# Designing a minibinder for ATP synthase subunit delta

The target is the delta subunit of bacterial ATP synthase, which helps link the enzyme's catalytic head to its peripheral stalk.

Target sequence: MANVAAARRYAQAAFELARDRGEVSAWRSEVNDVATVLSESQLAPMLADPKIPLEQKFAALERVLVVSPLVMNLAKLLVQKGRSLDARAVADAFNRLADDYEGIAHAEVTTAVELPAERVASIERQLSERFGKKVIATTKVDPTIIGGAIIRVGDRLIDGSIRTRLKLLRRELEGAR

Starting binder, 63 residues: MDPIQLIVAKYLLKNGYVDKEQFEKLKKLSPKKFKKALKEIKKKYGKFDPYIYILYFKSIEDQ

Predicted complex (target, then binder):
Amino acid sequence: MANVAAARRYAQAAFELARDRGEVSAWRSEVNDVATVLSESQLAPMLADPKIPLEQKFAALERVLVVSPLVMNLAKLLVQKGRSLDARAVADAFNRLADDYEGIAHAEVTTAVELPAERVASIERQLSERFGKKVIATTKVDPTIIGGAIIRVGDRLIDGSIRTRLKLLRRELEGAR
Amino acid sequence: MDPIQLIVAKYLLKNGYVDKEQFEKLKKLSPKKFKKALKEIKKKYGKFDPYIYILYFKSIEDQ
């Protein structure tokens, strides 16, 4: 609870700086790199260890991160405040704000078998037309699904129920399963 | 692409170990080919920053 609220505040402040500078799109990859180094790399234990001097931690960040000065300051602030392990939450919150700002929606498409890239692109186009936003789809394979696709856009579950019902009925009539 | 490999590739570009054309090629390599390319670059230039060794080589079986 507290970590999520703090992460949202860091992300909001960073987003406002990036927006005011016209750098929102560029900062997406940079905050992801910060999250990777601070919380998802072999440097994470060192960066989180209160026994290690801040000077050594800051030097490590400067030597491995290729990011703009303000994003470097964000990384250093997270380490200084003992919140380096929250960096992924900060990056995710930043990217959600960036998505809203740029008119982007994310979809998760779950299917029984992996979809070709062409099919994913077609789904993205269809969803973009329906929602009036740019939709970026990621795929998930769940072999337990009985035909069709489960589509989630943002926090909303999009039920393709008519197509799914028709596919299921068709398969039952054909004996294909 | 492995996020650690991307970070290392950006380090190599910024510090002059590779130019932009080489950087773009590195981004397309499989993990095994990236490791091989990185060893060749290390052989040519001698060493990388110690924190790069911790970041990358501890995430790879070879030390």

The site on the target is mostly helical, running from Ser29 to Val66. It mixes nonpolar residues such as Val37, Leu43, Met46 and Val64 with the charged Asp33 and Arg63.

All structures and effects on binding described here come from computer prediction, with no laboratory measurement behind them. Each trial mutates the binder and is compared with the parent sequence, meaning the best design up to that point.

## Around the target's Arg63 and Val64

Could Pro3→Ile + Asp49→Tyr + Tyr51→Trp boost the binder's affinity? No, it likely reduces binding sharply, and the model cannot place the variant reliably. In the parent sequence, Asp49 forms a salt bridge with the target's Arg63, while Tyr51 rests against the target's Met46, Ala60 and Arg63. Pro3 only grazes the target's Thr36. Tyrosine at 49 removes the negative charge, and tryptophan may be too large for the space at 51, but the effects cannot be separated.

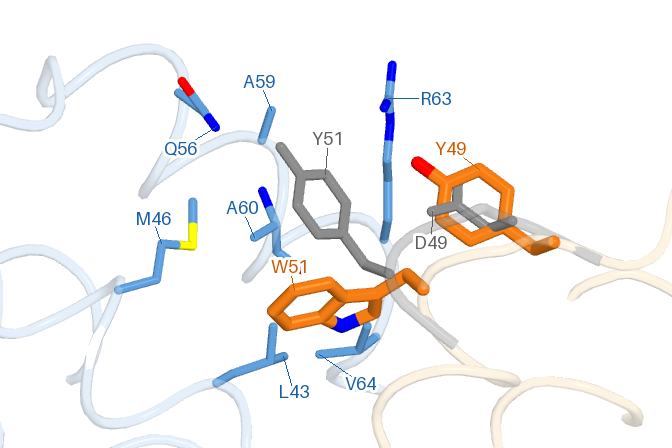
Tyr51→Trp and Asp49→Tyr are laid onto the parent's pose near the target's Met46, Ala60 and Arg63, with old side chains gray, new ones orange and target residues blue. In every panel, a dashed line is a polar contact in that particular model; only those that persist from model to model count as bonds in the text.

If I introduce Leu29→Met + Ile52→Met, does binding go down? Yes, it is predicted to drop steeply. Binder position 29, in a loop, has no lasting contact before or after, and Met52 lies against the target's Val64 just as Ile52 does. The contacts leave the loss unexplained, though flexible methionine may support the fold or interface less firmly than a branched side chain.

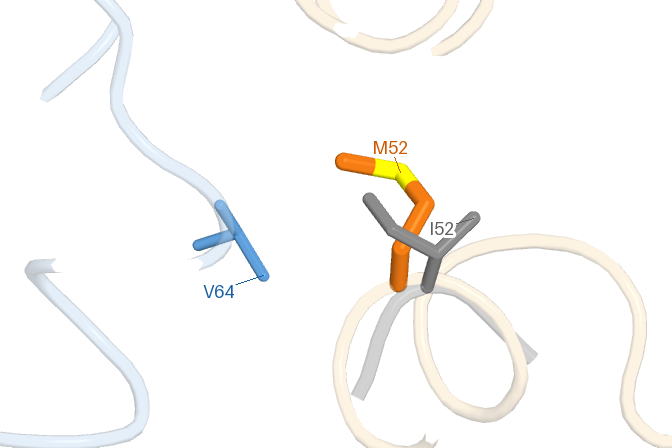
Ile52→Met is shown beside the target's Val64.

Judge the Lys14→Phe + Asp49→Ser variant: does binding drop? Yes, the predicted drop is large, with no dependable bound structure. The parent's Lys14 leans on the target's Val66, a contact that phenylalanine might seem to suit. However, it gives up a flexible, charged side chain, and serine at 49 cannot form a salt bridge with the target's Arg63. Either change could be responsible.

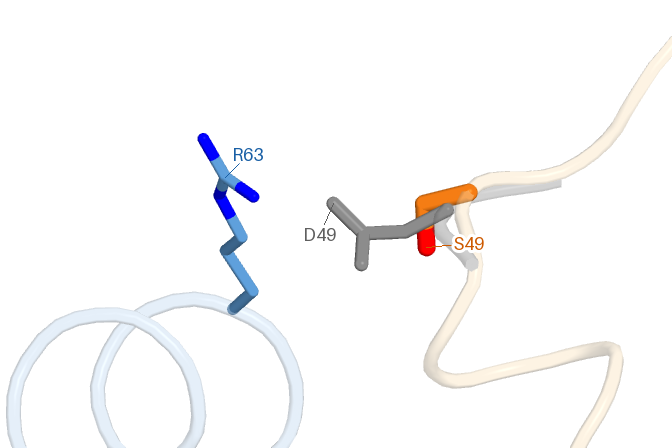
Asp49→Ser is overlaid on the parent's pose by the target's Arg63.

Is Pro3→Ala + Lys10→Phe + Asp49→Glu likely to strengthen binding? No, it probably weakens it greatly, and the binder's position becomes uncertain. Lys10, on the binder's first helix, pairs with the target's Asp33 while also resting on its Val66. Phenylalanine offers nonpolar surface but no charge, so that salt bridge cannot survive. The other two mutations may contribute as well.

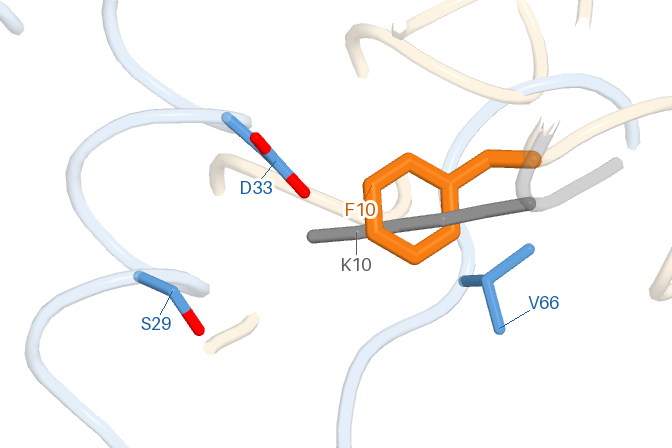
Lys10→Phe is overlaid on the parent's pose near the target's Ser29, Asp33 and Val66.

Is Pro3→Gln + Asp49→Glu a stronger or weaker binder than the parent sequence? Much weaker, by prediction, again without a trustworthy placement. Glutamate keeps the charge that complements the target's Arg63 but adds a carbon, so the salt bridge may depend on aspartate's shorter reach. Pro3 has little target contact, yet it could help start the first helix, and its loss may matter too.

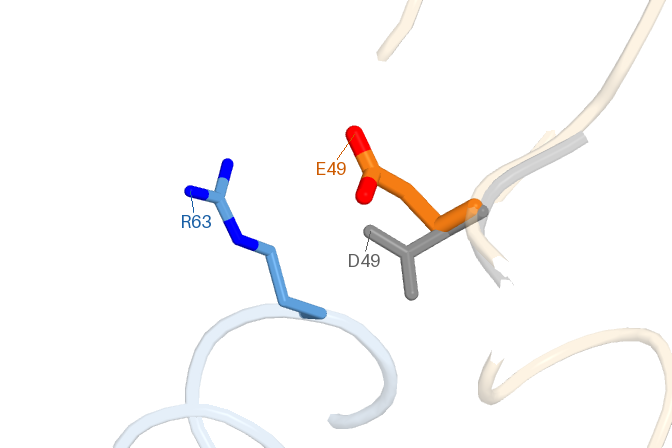
Asp49→Glu is shown next to the target's Arg63.

## The periphery and the rim

Could Tyr45→His + Glu61→Lys raise affinity? Yes, it likely boosts binding, and this variant becomes the parent sequence. Neither position touches the target consistently before or after: 45 lies in the binder's third helix and 61 in its tail. Direct contacts therefore do not explain the gain, which might reflect a change in the binder's fold or overall charge.

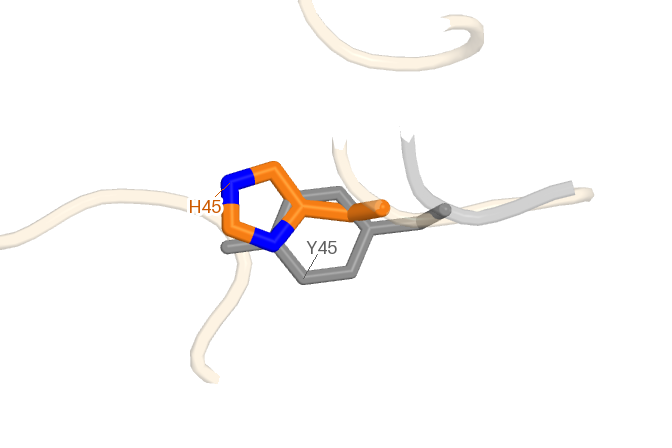
Tyr45→His is shown, with no target residue near enough to draw.

If I introduce Ile4→Lys + Lys14→Arg, does binding go down? No, it is predicted to hold about steady, and the parent sequence is kept. Ile4 sits against the target's Thr36, whereas Lys4 only brushes the target's Thr36, Glu40 and Ser41. Arg14 keeps lysine's charge and its contact with the target's Val66. Both mutations may be neutral here, or their effects may cancel.

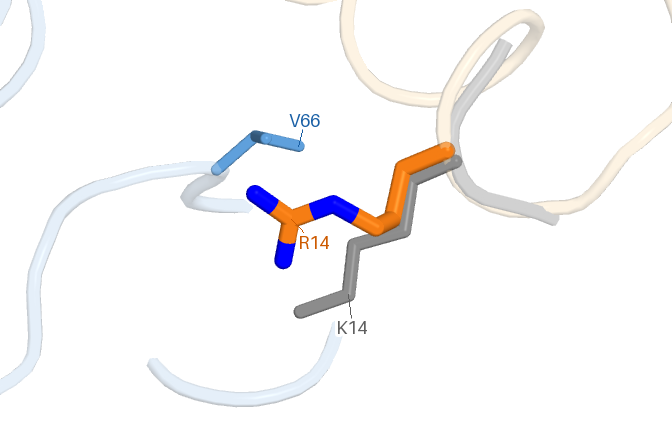
Lys14→Arg is shown against the target's Val66.

## The nonpolar patch and its neighbors

Judge the Ile54→Ala + Leu55→Met variant: does binding drop? Yes, it falls a long way in the model. Ile54, on the binder's fourth helix, covers the target's Gln42 and Leu43, but alanine loses Leu43 and scarcely reaches Gln42. Met55 keeps leucine's contact with the target's Leu43 and extends to Ser41 and Val64. Its wider reach does not save the variant, perhaps because alanine leaves a gap next door.

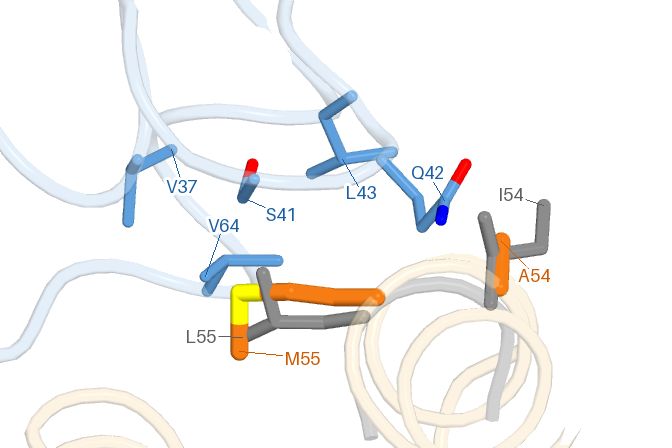
Leu55→Met and Ile54→Ala are shown among the target's Val37, Ser41, Gln42, Leu43 and Val64.

Is Lys14→Ala + Ile52→Leu likely to strengthen binding? No, it probably weakens it severely, leaving no reliable model of the complex. Alanine removes most of the side chain that meets the target's Val66. Leucine is the same size as isoleucine but branches farther from the backbone, which could spoil the fit against the target's Val64.

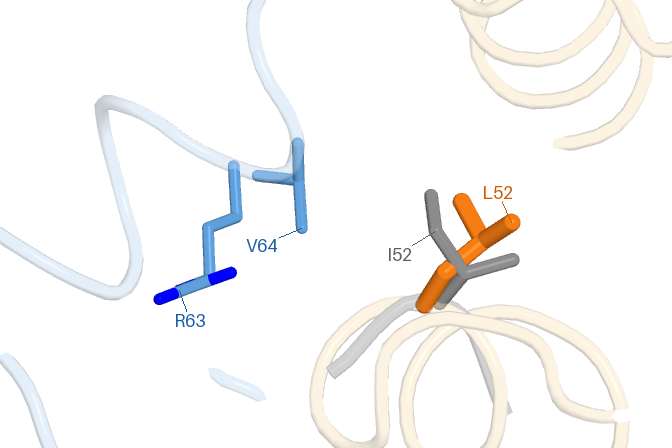
Ile52→Leu is shown near the target's Arg63 and Val64.

Is Asp49→Glu + Ile52→Leu + Leu55→Lys stronger or weaker than the parent sequence? It is predicted to be far weaker, and its placement is unresolved. The mutations alter the partners of the target's Arg63, Val64 and Leu43, respectively. Lysine would bring a charge up against nonpolar Leu43, which is usually costly, but the other two mutations have also appeared in poorly faring variants.

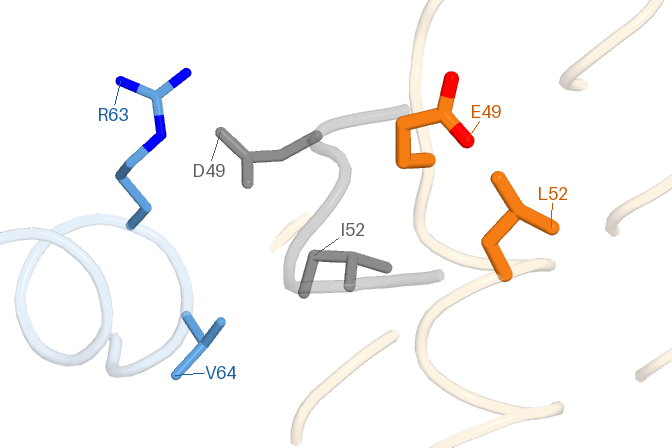
Asp49→Glu and Ile52→Leu are overlaid on the parent's pose beside the target's Arg63 and Val64.

Could Ile7→Thr + Ile52→Met improve affinity? No, it likely cuts binding heavily, and the model settles on no clear arrangement. Ile7 spans the target's Asp33, Thr36 and Val37. Smaller, more polar threonine would probably cover that surface less well. Met52 was also part of an earlier large loss, so Thr7 cannot take the blame alone.

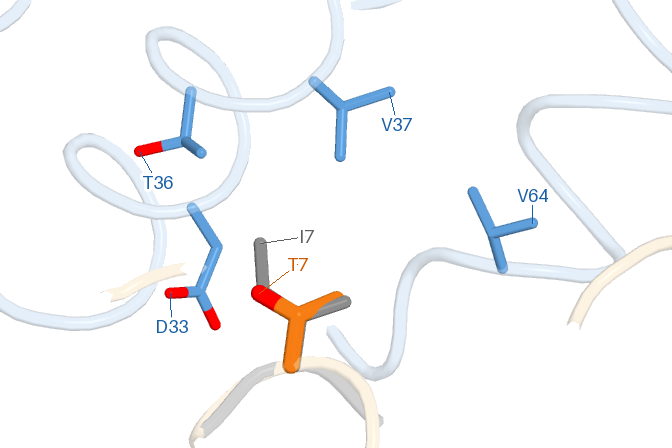
Ile7→Thr is overlaid on the parent's pose near the target's Asp33, Thr36, Val37 and Val64.

## The first helix and the Gln42 edge

If I introduce Leu6→Asn + Lys58→Glu, does binding go down? Yes, the computed fall is large. Leu6 lightly touches the target's Ser29 and Asp33, and Asn6 keeps only the touch on Asp33. Glu58 rests on the target's Gln42 as lysine does. Such small contact changes explain little. Asparagine's poor fit to helices, or a new negative charge near the target's acidic residues, might be involved.

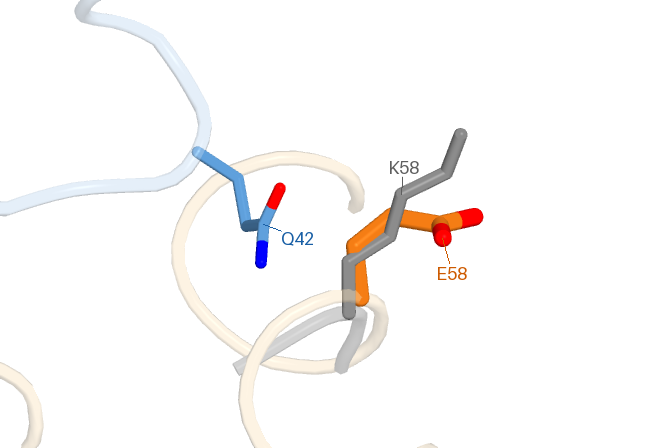
Lys58→Glu is shown against the target's Gln42.

Judge the Leu6→Ile + Lys10→Glu + Asp49→Leu variant: does binding drop? Yes, a steep drop is predicted, with no convincing bound position. In the current parent, Lys10 hydrogen-bonds to the target's Ser29 as well as meeting its Asp33 and Val66. Glutamate would face Asp33 with a like charge, and Leu49 cannot pair with the target's Arg63. Losing both salt bridges seems a likelier cause than the swap at peripheral Leu6.

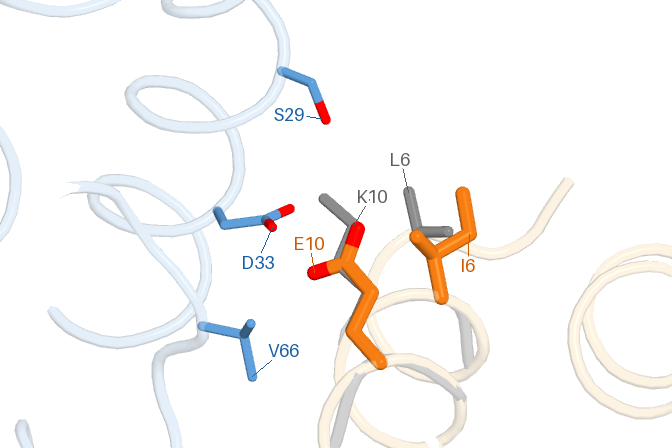
Lys10→Glu and Leu6→Ile are overlaid on the parent's pose near the target's Ser29, Asp33 and Val66.

Is Lys14→Arg + Tyr17→Phe + Lys42→Glu likely to strengthen binding? Yes, likely, and this variant becomes the parent sequence. Arg14 stays against the target's Val66 and adds hydrogen bonds to the backbone of the target's Glu62, Arg63 and Leu65. Arginine's broad tip suits the exposed carbonyl groups where a helix ends. Binder positions 17 and 42 have no lasting target contact before or after. Still, the earlier Arg14 variant lacked these bonds and gained nothing, so the accompanying mutations may matter.

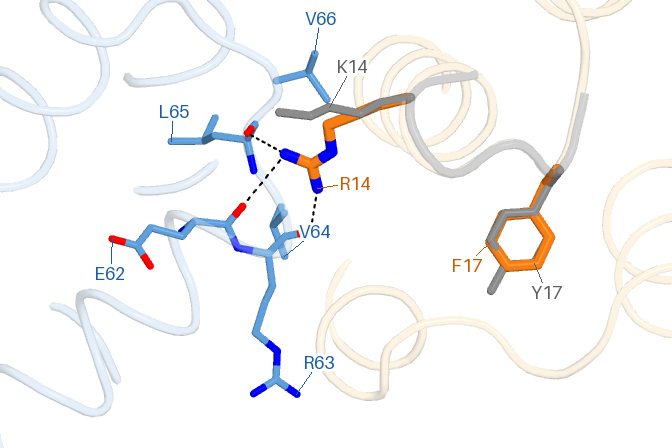
Lys14→Arg and Tyr17→Phe are shown with the target's stretch from Glu62 to Val66.

Is Ile4→Lys + Lys58→Ala stronger or weaker than the parent sequence? Far weaker, according to the model. Lys4 loosens isoleucine's contact with the target's Thr36, while Ala58 still meets the target's Gln42, though with much less side chain and no charge. Lys4 was tolerated alongside Arg14 before, which casts suspicion on Ala58, but the parent has changed since then.

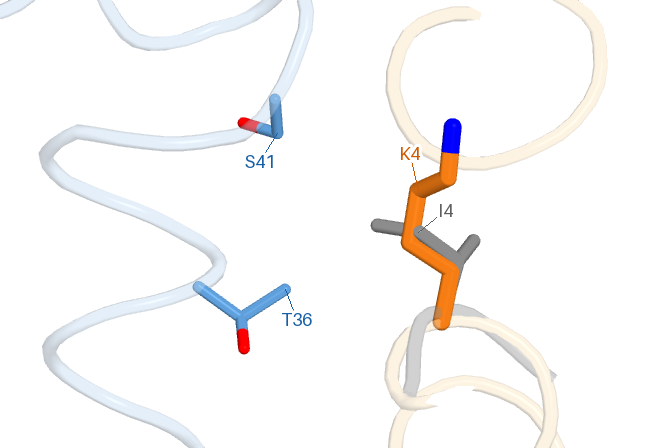
Ile4→Lys is shown near the target's Thr36 and Ser41.

Could Ile4→Lys + Val8→Ile boost affinity? No, it likely reduces binding greatly, and the complex can no longer be modelled with confidence. Ile4's nonpolar contact with the target's Thr36 is again given up. Val8 has no regular target contact, so extra bulk there might disturb the binder's own packing. Given lysine's earlier neutral showing, the cause remains uncertain.

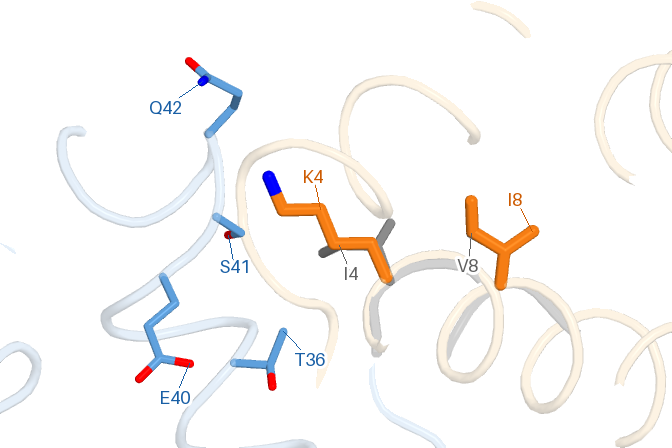
Ile4→Lys and Val8→Ile are overlaid on the parent's pose near the target's Thr36, Glu40, Ser41 and Gln42.

## What the target asks of a binder

The best design carries Tyr45→His + Glu61→Lys and Lys14→Arg + Tyr17→Phe + Lys42→Glu. It is predicted to bind far better than the starting binder, with a confidently modelled interface.

Final sequence: MDPIQLIVAKYLLRNGFVDKEQFEKLKKLSPKKFKKALKEIEKKHGKFDPYIYILYFKSIKDQ

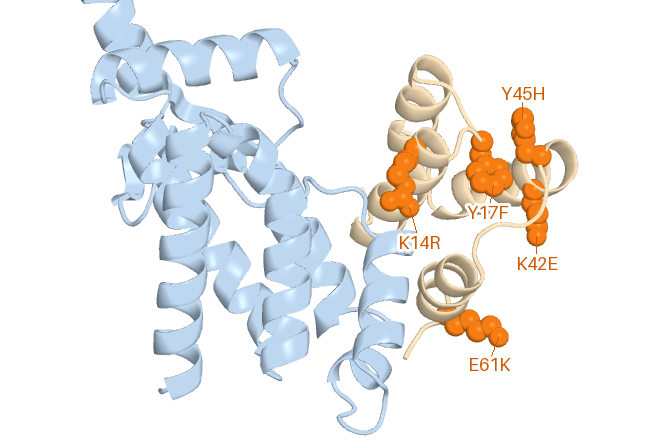
The final complex shows the target in pale blue and the binder in pale orange, with side chains that differ from the start as orange spheres.

The predictions favor two salt bridges: binder Lys10 to the target's Asp33, and binder Asp49 to the target's Arg63. Every variant that changes either binder residue fares much worse, even with glutamate at 49. At binder position 14, they favor a long, positive side chain over the target's Val66, with arginine also able to reach the nearby backbone.

For packing, they favor branched nonpolar residues on the binder: Ile4 and Ile7 around the target's Thr36, Ile52 on its Val64, and Ile54 and Leu55 on its Leu43. Binder Tyr51 supplies a ring against the target's Leu43, Met46, Ala60 and Arg63, and binder Lys58 lies along the target's Gln42.

The predictions disfavor removing or reversing the paired charges, shrinking the packing residues or making them polar, and even swapping Ile52 for leucine or methionine. Positions off the interface are worth exploring, since both gains include them. Because every trial combines mutations, these preferences remain inferences about individual residues.